Mutations in a nanobody against a Streptomyces sigma-70 region 2 protein

The target was an RNA polymerase sigma-70 region 2 domain-containing protein from an unclassified Streptomyces.

Target sequence, possibly a single domain: MSSLTPDHAEARAQLELVFSKTYDLVLLTLTRLTAGDHAKAADLAEKVFVAAGHEYAHRTPGQWATWLRKTAGRVYDEDFLESCGVQP

Starting nanobody, numbered sequentially like the target: QVQLVESGGGLVQSGDSLRLSCTASGRITRFIRMGWYRQAPGKRRELVADILIGGLAEYADSVKGRFTISRDNTKDTVYLQMNSLKPEDTAVYYCNALSFRTGENYWGKGTQVTVSS

The two are predicted to dock like this:
Amino acid sequence: MSSLTPDHAEARAQLELVFSKTYDLVLLTLTRLTAGDHAKAADLAEKVFVAAGHEYAHRTPGQWATWLRKTAGRVYDEDFLESCGVQP
Amino acid sequence: QVQLVESGGGLVQSGDSLRLSCTASGRITRFIRMGWYRQAPGKRRELVADILIGGLAEYADSVKGRFTISRDNTKDTVYLQMNSLKPEDTAVYYCNALSFRTGENYWGKGTQVTVSS
């Protein structure tokens, strides 16, 4: 077992590349959803990328943009319902 | 333009701790990655630790287990907690941020850390 699968550093580098390509889309999406509340959008964007960090071991690079957009929507929906006092 | 301001450096004894702070002039969520580099006299600047948006951190082998990087978006600040300092940790420590849109690196002016025996 001397051959290495991509190690943590290589997986992290690939994730950084994905984030750099998709960050603007995620933040723009959340800024629109939060009606220009940039502080809220930034908080939600971080939650999206925390979720992505937990998923990097699954190695689905070609689907990251779609996954991140869907995840941004889900993160926003959960936050919006909570702020309105509606339980999911 | 982004300004990064480091603070917290100083002269300490071997075994002591220091906490460095790097405060950005704007929101740190605009950066894909922020981190700390250091440069000792006569050496090349080297990565110490960095942290992605989302919290995933990476460390140089020489500091693993002793240093911890963290971020606080509400204060637009990244921290480096340095424990069990050694004389070989003596260097100027620089804050760095990588812009997602341009791929440009932004650098602070640095803060001196000196660890005496």
């Amino acid at each position: 077992m001397s051959s290495l699968t991509p190690d943590h550093a290589e997986a992290r580098a690939q994730l950084e590349l994905v984030f750099s390509k998709t960050y603007d889309l995620v933040l723009l999406t959340l800024t629109r959803l939060t009606a220009g509340d940039h502080a809220k959008a930034a908080d939600l964007a971080e939650k999206v990328f925390v979720a992505a960090g937990h998923e990097y071991a699954h190695r689905t690079p070609g689907q990251w943009a779609t996954w991140l957009r869907k995840t941004a929507g889900r993160v926003y929906d959960e936050d919006f319902l909570e702020s309105c006092g509606v339980q999911p | 333009q982004v300004q990064l301001v480091e603070s917290g450096g100083g002269l300490v004894q071997s075994g002591d701790s220091l906490r460095l702070s790097c405060t950005a002039s704007g929101r740190i969520t605009r950066f894909i990655r922020m981190g700390w580099y250091r440069q000792a006299p006569g050496k090349r600047r080297e990565l110490v630790a960095d942290i992605l948006i989302g919290g995933l951190a990476e460390y140089a082998d020489s500091v693993k287990g002793r240093f911890t990087i963290s971020r606080d978006n509400t204060k637009d600040t990244v921290y480096l907690q340095m424990n069990s300092l050694k004389p070989e940790d003596t260097a100027v420590y620089y804050c760095n941020a990588l812009s997602f849109r341009t791929g440009e690196n932004y650098w602070g002016k640095g803060t001196q850390v000196t660890v005496s025996s």

Binding was never measured; all structures and effects here came from structure prediction.

The first trial, leucine 56 to serine in CDR2, left predicted affinity about level. The leucine had packed against the target's Arg12 and Tyr56 and made a backbone hydrogen bond to Arg12. Serine only grazed Arg12, and binder Arg33 stopped packing on target Glu16, so these contacts seemed dispensable. The starting design remained the incumbent.

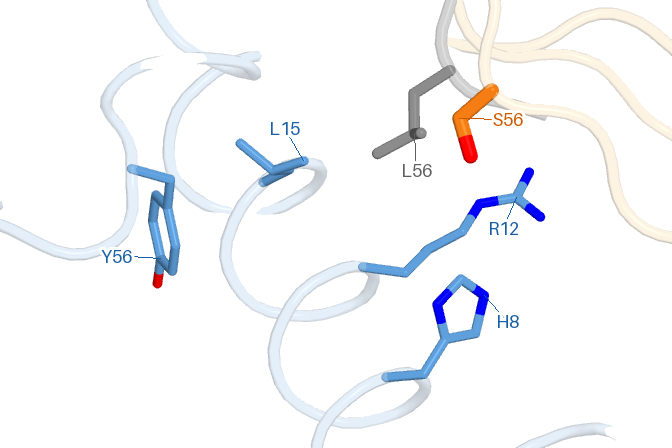
Leucine 56 to serine, with the old side chain gray, the new one orange, and target His8, Arg12, Leu15 and Tyr56 blue. Here and below, any dashes link polar atoms that lie close in one sampled model; the discussion ignores those that don't recur across predictions.

For leucine 56 to aspartate, no effect on affinity was expected. Aspartate formed a salt bridge with target Arg12 and both packed against and hydrogen-bonded to target Tyr56. The chemistry was complementary, but brought no advantage that would displace leucine.

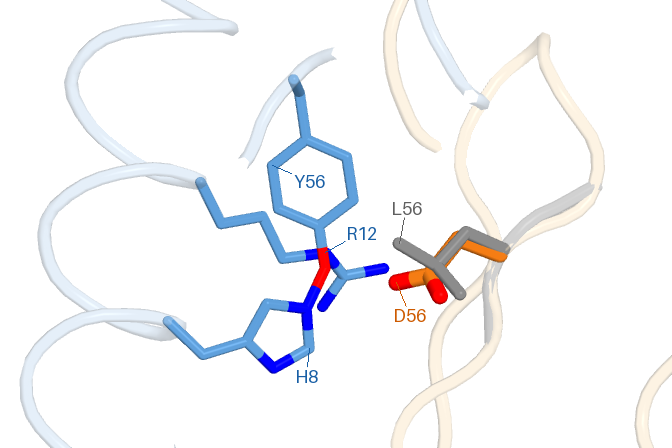
Leucine 56 to aspartate, the old binder overlaid on the new pose, with target His8, Arg12 and Tyr56.

The isoleucine 32 to methionine variant, in CDR1, was predicted to bind neither more nor less strongly. Methionine retained isoleucine's packing on target Glu16 and Phe19 but lost Ser20. Binder Thr29 and Ile53 picked up target Val50, while Arg33 gave up its packing on Glu16. Gains and losses may have cancelled, and isoleucine stayed.

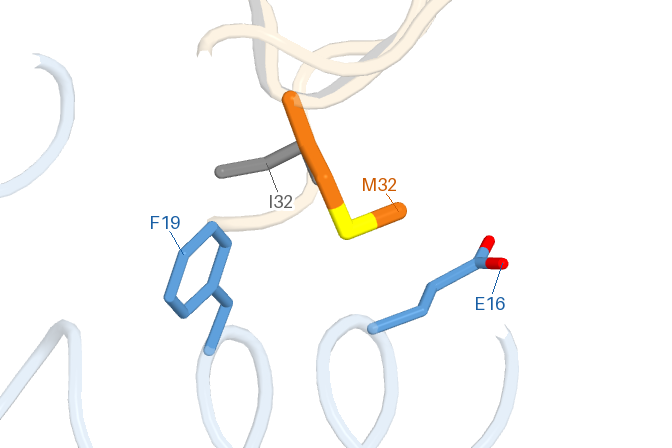
Isoleucine 32 to methionine, the old binder overlaid on the new pose, with target Glu16 and Phe19.

Aspartate 50 to glycine together with isoleucine 53 to serine, both in CDR2, lowered predicted affinity. The aspartate had been paired with target Arg12, and the isoleucine had rested on target Tyr23 and Phe49. The variant had no reliable pose and was dropped. With a charge and a hydrophobic side chain removed together, neither could be singled out.

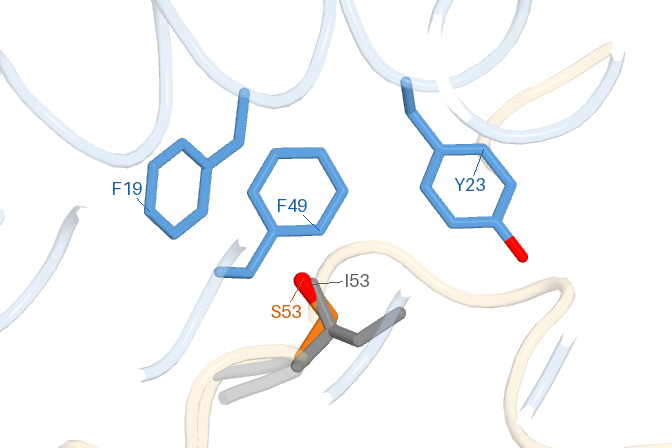
Isoleucine 53 to serine, the variant overlaid on the earlier pose, with target Phe19, Tyr23 and Phe49.

The modelled effect of aspartate 50 to glutamine on affinity was detrimental, and the complex could not be placed with confidence. Glutamine can hydrogen-bond but cannot form a salt bridge, which suggested that the charge facing target Arg12 mattered. Aspartate was retained.

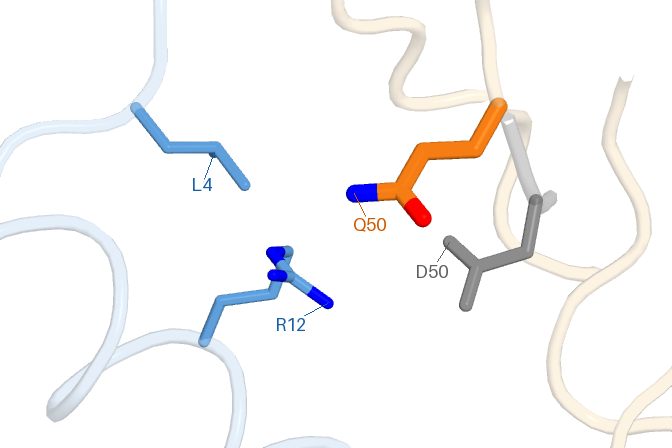
Aspartate 50 to glutamine, with target Leu4 and Arg12.

Built from the same incumbent, the glycine 54 to tyrosine variant was the weaker predicted binder. This CDR2 glycine had just brushed target Glu46, Phe49 and Val50, and tyrosine yielded no trustworthy pose. There may have been no room for a ring, or the loop may have needed glycine's backbone freedom. Glycine stayed.

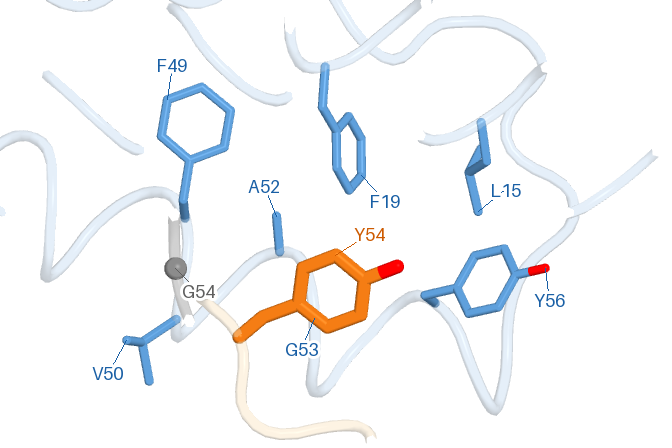
Glycine 54 to tyrosine, with target residues including Phe19, Phe49, Val50 and Gly53.

Arginine 33 to lysine, in CDR1, produced a gain in predicted affinity and became the incumbent. Lysine preserved arginine's packing and salt bridge with target Glu16, but also lay near the like charge of target Arg12. These contacts did not explain the gain; the slimmer side chain may have let the neighboring loops settle differently.

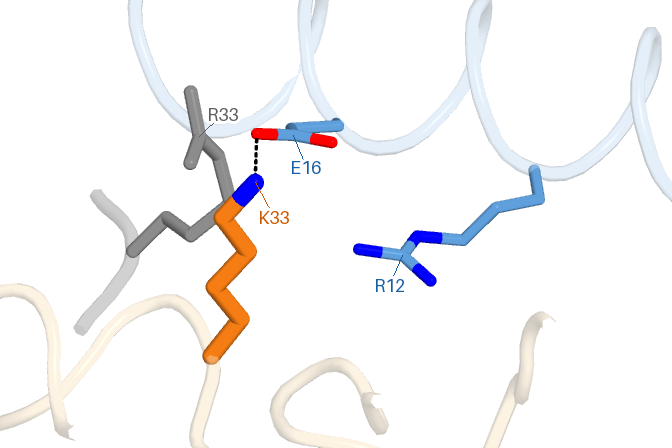
Arginine 33 to lysine, with target Arg12 and Glu16.

Isoleucine 53 to lysine was predicted to be severely detrimental to affinity and was discarded. In the new incumbent, the isoleucine sat against target Phe19, Phe49 and Val50. Lysine gave no dependable pose, plausibly because its charge would have to shed water to enter that hydrophobic patch.

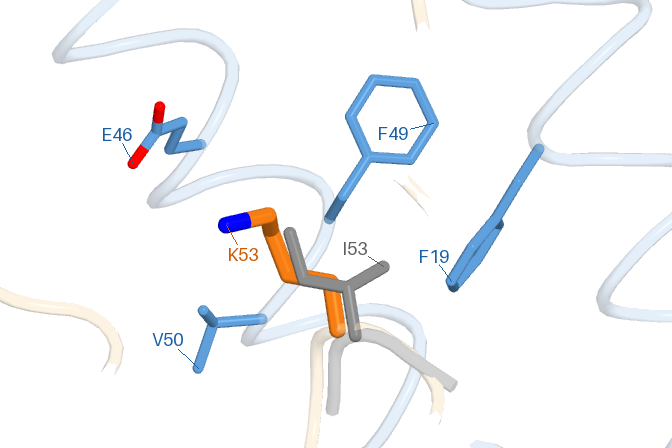
Isoleucine 53 to lysine, with target Phe19, Glu46, Phe49 and Val50.

Aspartate 50 to glycine, now made alone in the incumbent, gave a weaker predicted binder. The salt bridge to target Arg12 disappeared, and glycine made no consistent contact in its place. As with glutamine, the missing negative charge was the likely cause, and aspartate stayed.

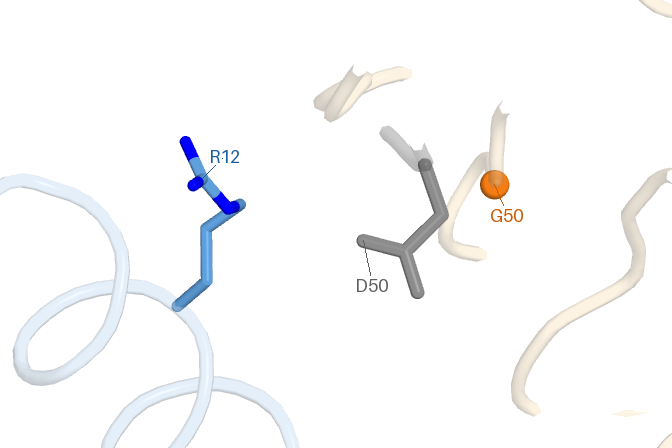
Aspartate 50 to glycine, with target Arg12.

Threonine 29 to glutamate in CDR1, combined with phenylalanine 100 to leucine in CDR3, caused a large loss of predicted affinity. The threonine had packed on and hydrogen-bonded to target Glu46, while the phenylalanine lay against target Tyr23 and Phe49. The variant had no convincing pose and was set aside. Repulsion between glutamates, loss of aromatic packing, or both could have been responsible.

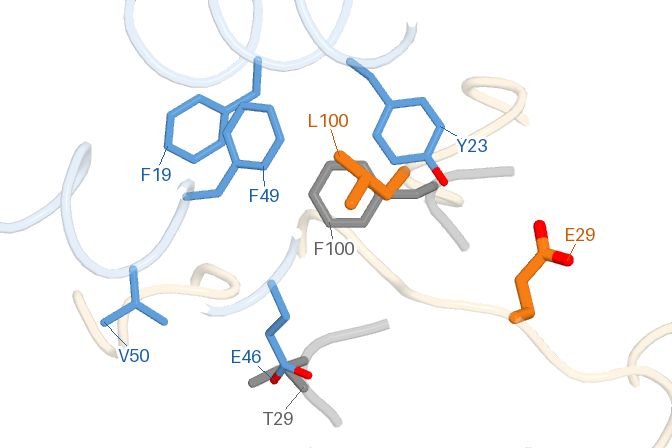
Threonine 29 to glutamate and phenylalanine 100 to leucine, with target Phe19, Tyr23, Glu46, Phe49 and Val50.

The computed effect of glycine 54 to leucine on affinity was strongly unfavorable. Glycine had skimmed target Phe49, Val50, Gly53 and His54, and leucine left the pose unresolved. Taken with tyrosine, this suggested that the light contact reflected a tight spot with no cavity to fill. Glycine was kept.

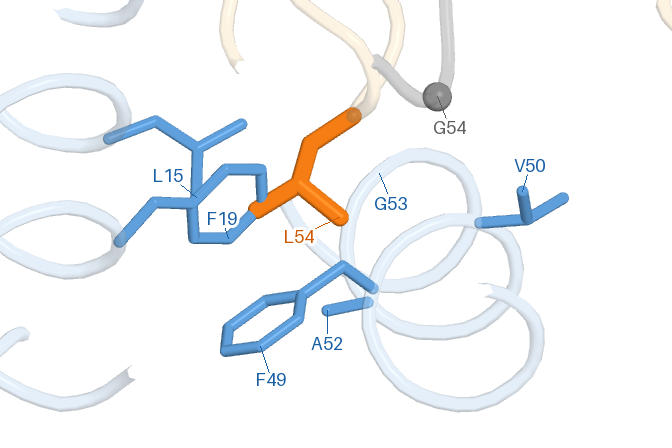
Glycine 54 to leucine, the variant overlaid on the earlier pose, with target residues including Phe49, Val50 and Gly53.

The leucine 56 to valine variant was expected to bind about as well as the incumbent, which stood. Leucine had packed on target His8, Arg12 and Tyr56, whereas valine scarcely reached target Arg12 and Gly53. Binder Glu58 also lost its packing on Arg12. Again, position 56 appeared to give up contacts at little cost.

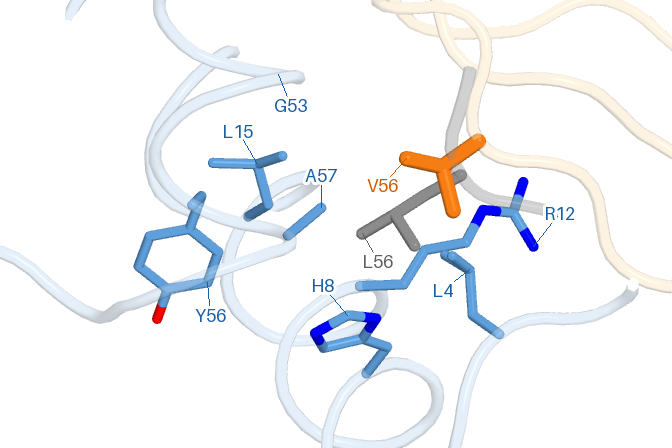
Leucine 56 to valine, with target residues including His8, Arg12, Gly53 and Tyr56.

Leucine 52 to tyrosine with alanine 57 to glutamine, both in CDR2, sharply reduced predicted affinity. The leucine had packed on target Arg12 and Glu16, and the alanine had lightly touched Arg12. No reliable pose emerged, and the pair was rejected. Crowding was conceivable, since both side chains grew, but neither could be blamed individually.

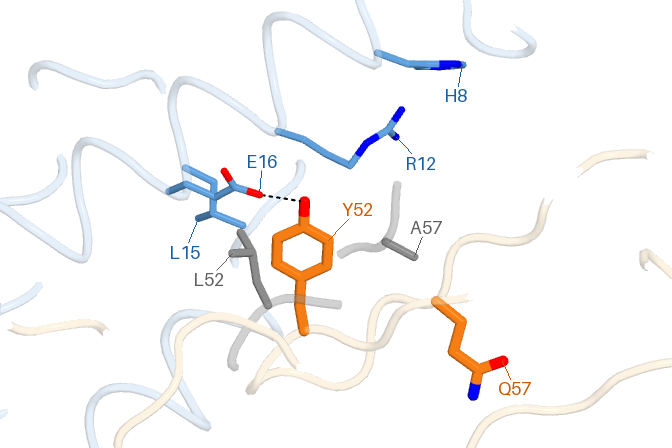
Leucine 52 to tyrosine and alanine 57 to glutamine, with target His8, Arg12, Leu15 and Glu16.

For leucine 52 to glutamate, the predicted effect on affinity was very harmful, and the pose was again uncertain. Although target Arg12 offered a possible partner, the new carboxylate would also have been near target Glu16. Leucine, which stayed, probably suited the site because it could pack along both charged side chains without repelling either.

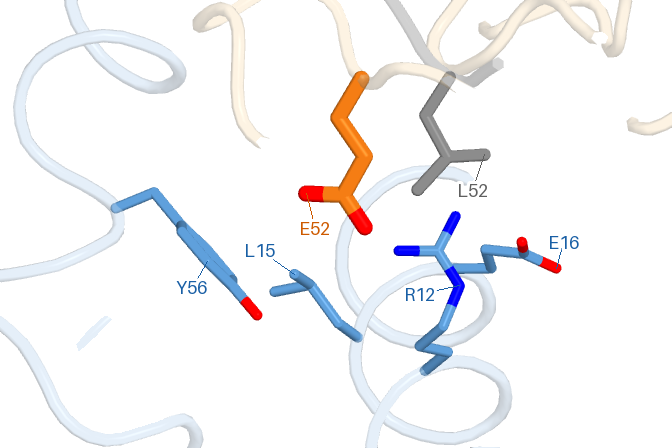
Leucine 52 to glutamate, with target Arg12, Leu15, Glu16 and Tyr56.

The leucine 56 to glutamate variant was modelled as neither a stronger nor a weaker binder. Glutamate lost leucine's packing on target His8 and Arg12, but made a backbone hydrogen bond to Arg12 and packed on and hydrogen-bonded to target Tyr56. Binder Lys33 was also no longer close to Arg12. None of this unseated the incumbent.

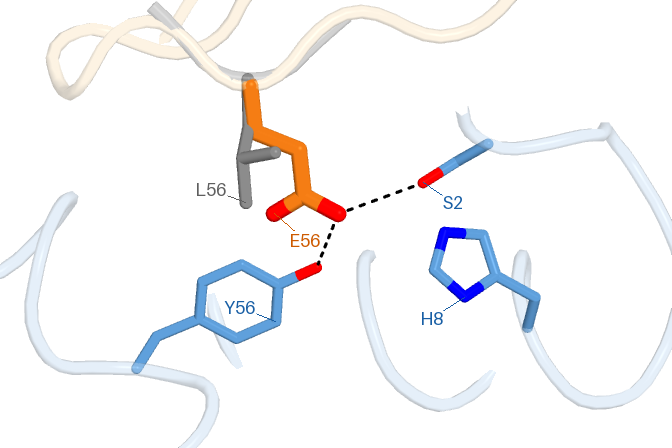
Leucine 56 to glutamate, the old binder overlaid on the new pose, with target Ser2, His8 and Tyr56.

Isoleucine 32 to glutamine in CDR1, together with glycine 103 to arginine in CDR3, raised predicted affinity, and both were carried forward. Glutamine kept the packing on target Phe19 and relinquished Ser20. Where glycine had made no stable contact, arginine hydrogen-bonded to the target's Ser20 backbone and formed a salt bridge with its Asp24. That charge pair was an appealing explanation, but neither mutation was tested alone.

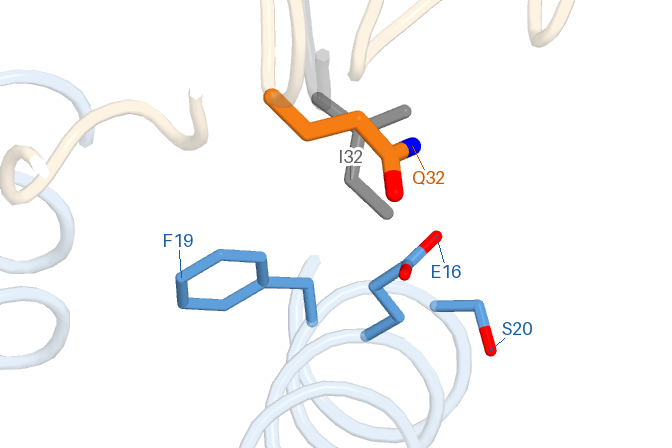
Isoleucine 32 to glutamine, with target Glu16, Phe19 and Ser20.

The expected effect of isoleucine 53 to valine on affinity was beneficial, making this variant the incumbent. Isoleucine had packed on target Phe19, Phe49 and Val50, and valine retained only Phe19. Lost contacts could hardly account for a gain, though a smaller side chain that was still hydrophobic may have fitted more comfortably.

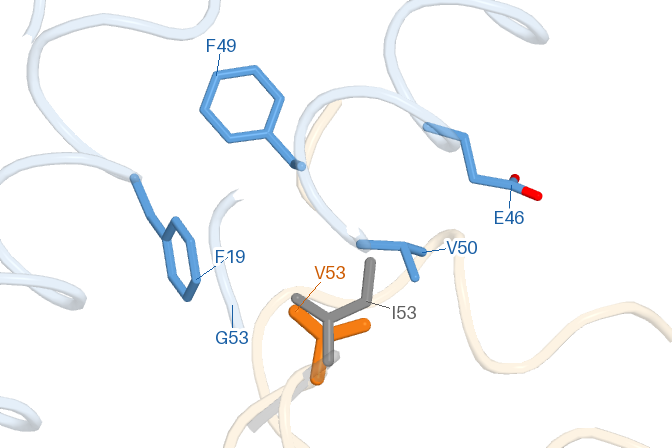
Isoleucine 53 to valine, with target Phe19, Glu46, Phe49, Val50 and Gly53.

Built from that incumbent, the threonine 29 to valine variant was a far weaker predicted binder. Valine, nearly the same shape, still packed on target Glu46 and Val50 but could not make threonine's hydrogen bond to Glu46. That pointed to the hydroxyl as the important feature, and threonine stayed.

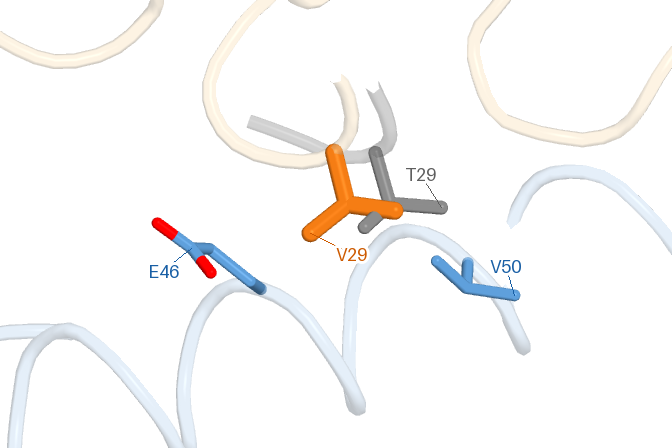
Threonine 29 to valine, with target Glu46 and Val50.

Glutamine 32 to tyrosine brought a steep fall in predicted affinity and was not kept. Tyrosine held on to target Phe19 and added packing on Glu16, as did binder Lys33. However, binder Leu52 lost target Leu15, and binder Arg103 lost its salt bridge to Asp24. The ring apparently disturbed the wider interface, at a cost that moving binder Glu58 away from the like-charged Glu16 did not repay.

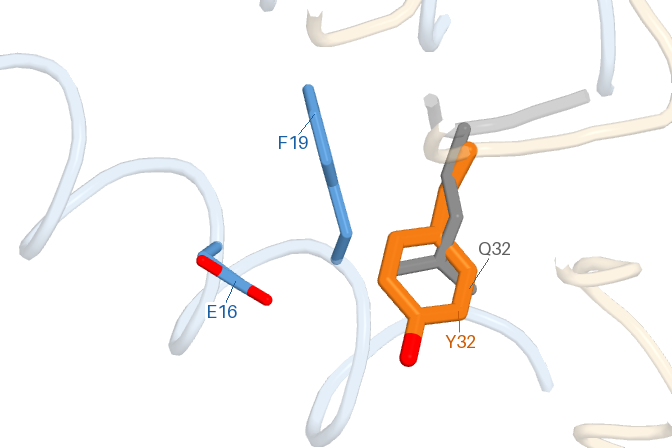
Glutamine 32 to tyrosine, with target Glu16 and Phe19.

The best design carried isoleucine 32 to glutamine, arginine 33 to lysine, isoleucine 53 to valine and glycine 103 to arginine. Its interface was modelled with confidence, and it was predicted to bind far better than the starting nanobody.

Final sequence: QVQLVESGGGLVQSGDSLRLSCTASGRITRFQKMGWYRQAPGKRRELVADILVGGLAEYADSVKGRFTISRDNTKDTVYLQMNSLKPEDTAVYYCNALSFRTRENYWGKGTQVTVSS

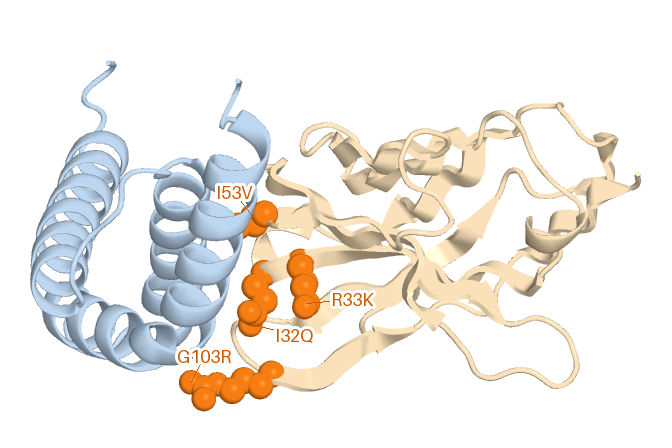
The final complex, with the target pale blue, the binder pale orange, and side chains that differ from the start as orange spheres.

Overall, the predictions favored a binder that covered the hydrophobic patch around target Phe19 and matched the charges on the surrounding helices. That meant an acid at binder position 50 for target Arg12, lysine at 33 for target Glu16, and a hydroxyl at 29 for target Glu46. Arginine at 103, facing target Asp24, was favored in combination with glutamine at 32. Binder Glu58 also paired with Arg12, and Arg27 with target Asp43 and Glu46, though neither was tested.

For packing, the predictions favored modest side chains: leucine at 52 against target Arg12, Leu15, Glu16 and Phe19, valine at 53 against Phe19, and glycine at 54. Binder Phe100 covered target Phe19, Tyr23 and Phe49 but was never varied alone, while position 56 accepted every replacement tried without gain. The changes to avoid were removing the charge at 50 or the hydroxyl at 29, putting an acid at 52 or a base at 53, and adding bulk at 54 or an aromatic ring at 32.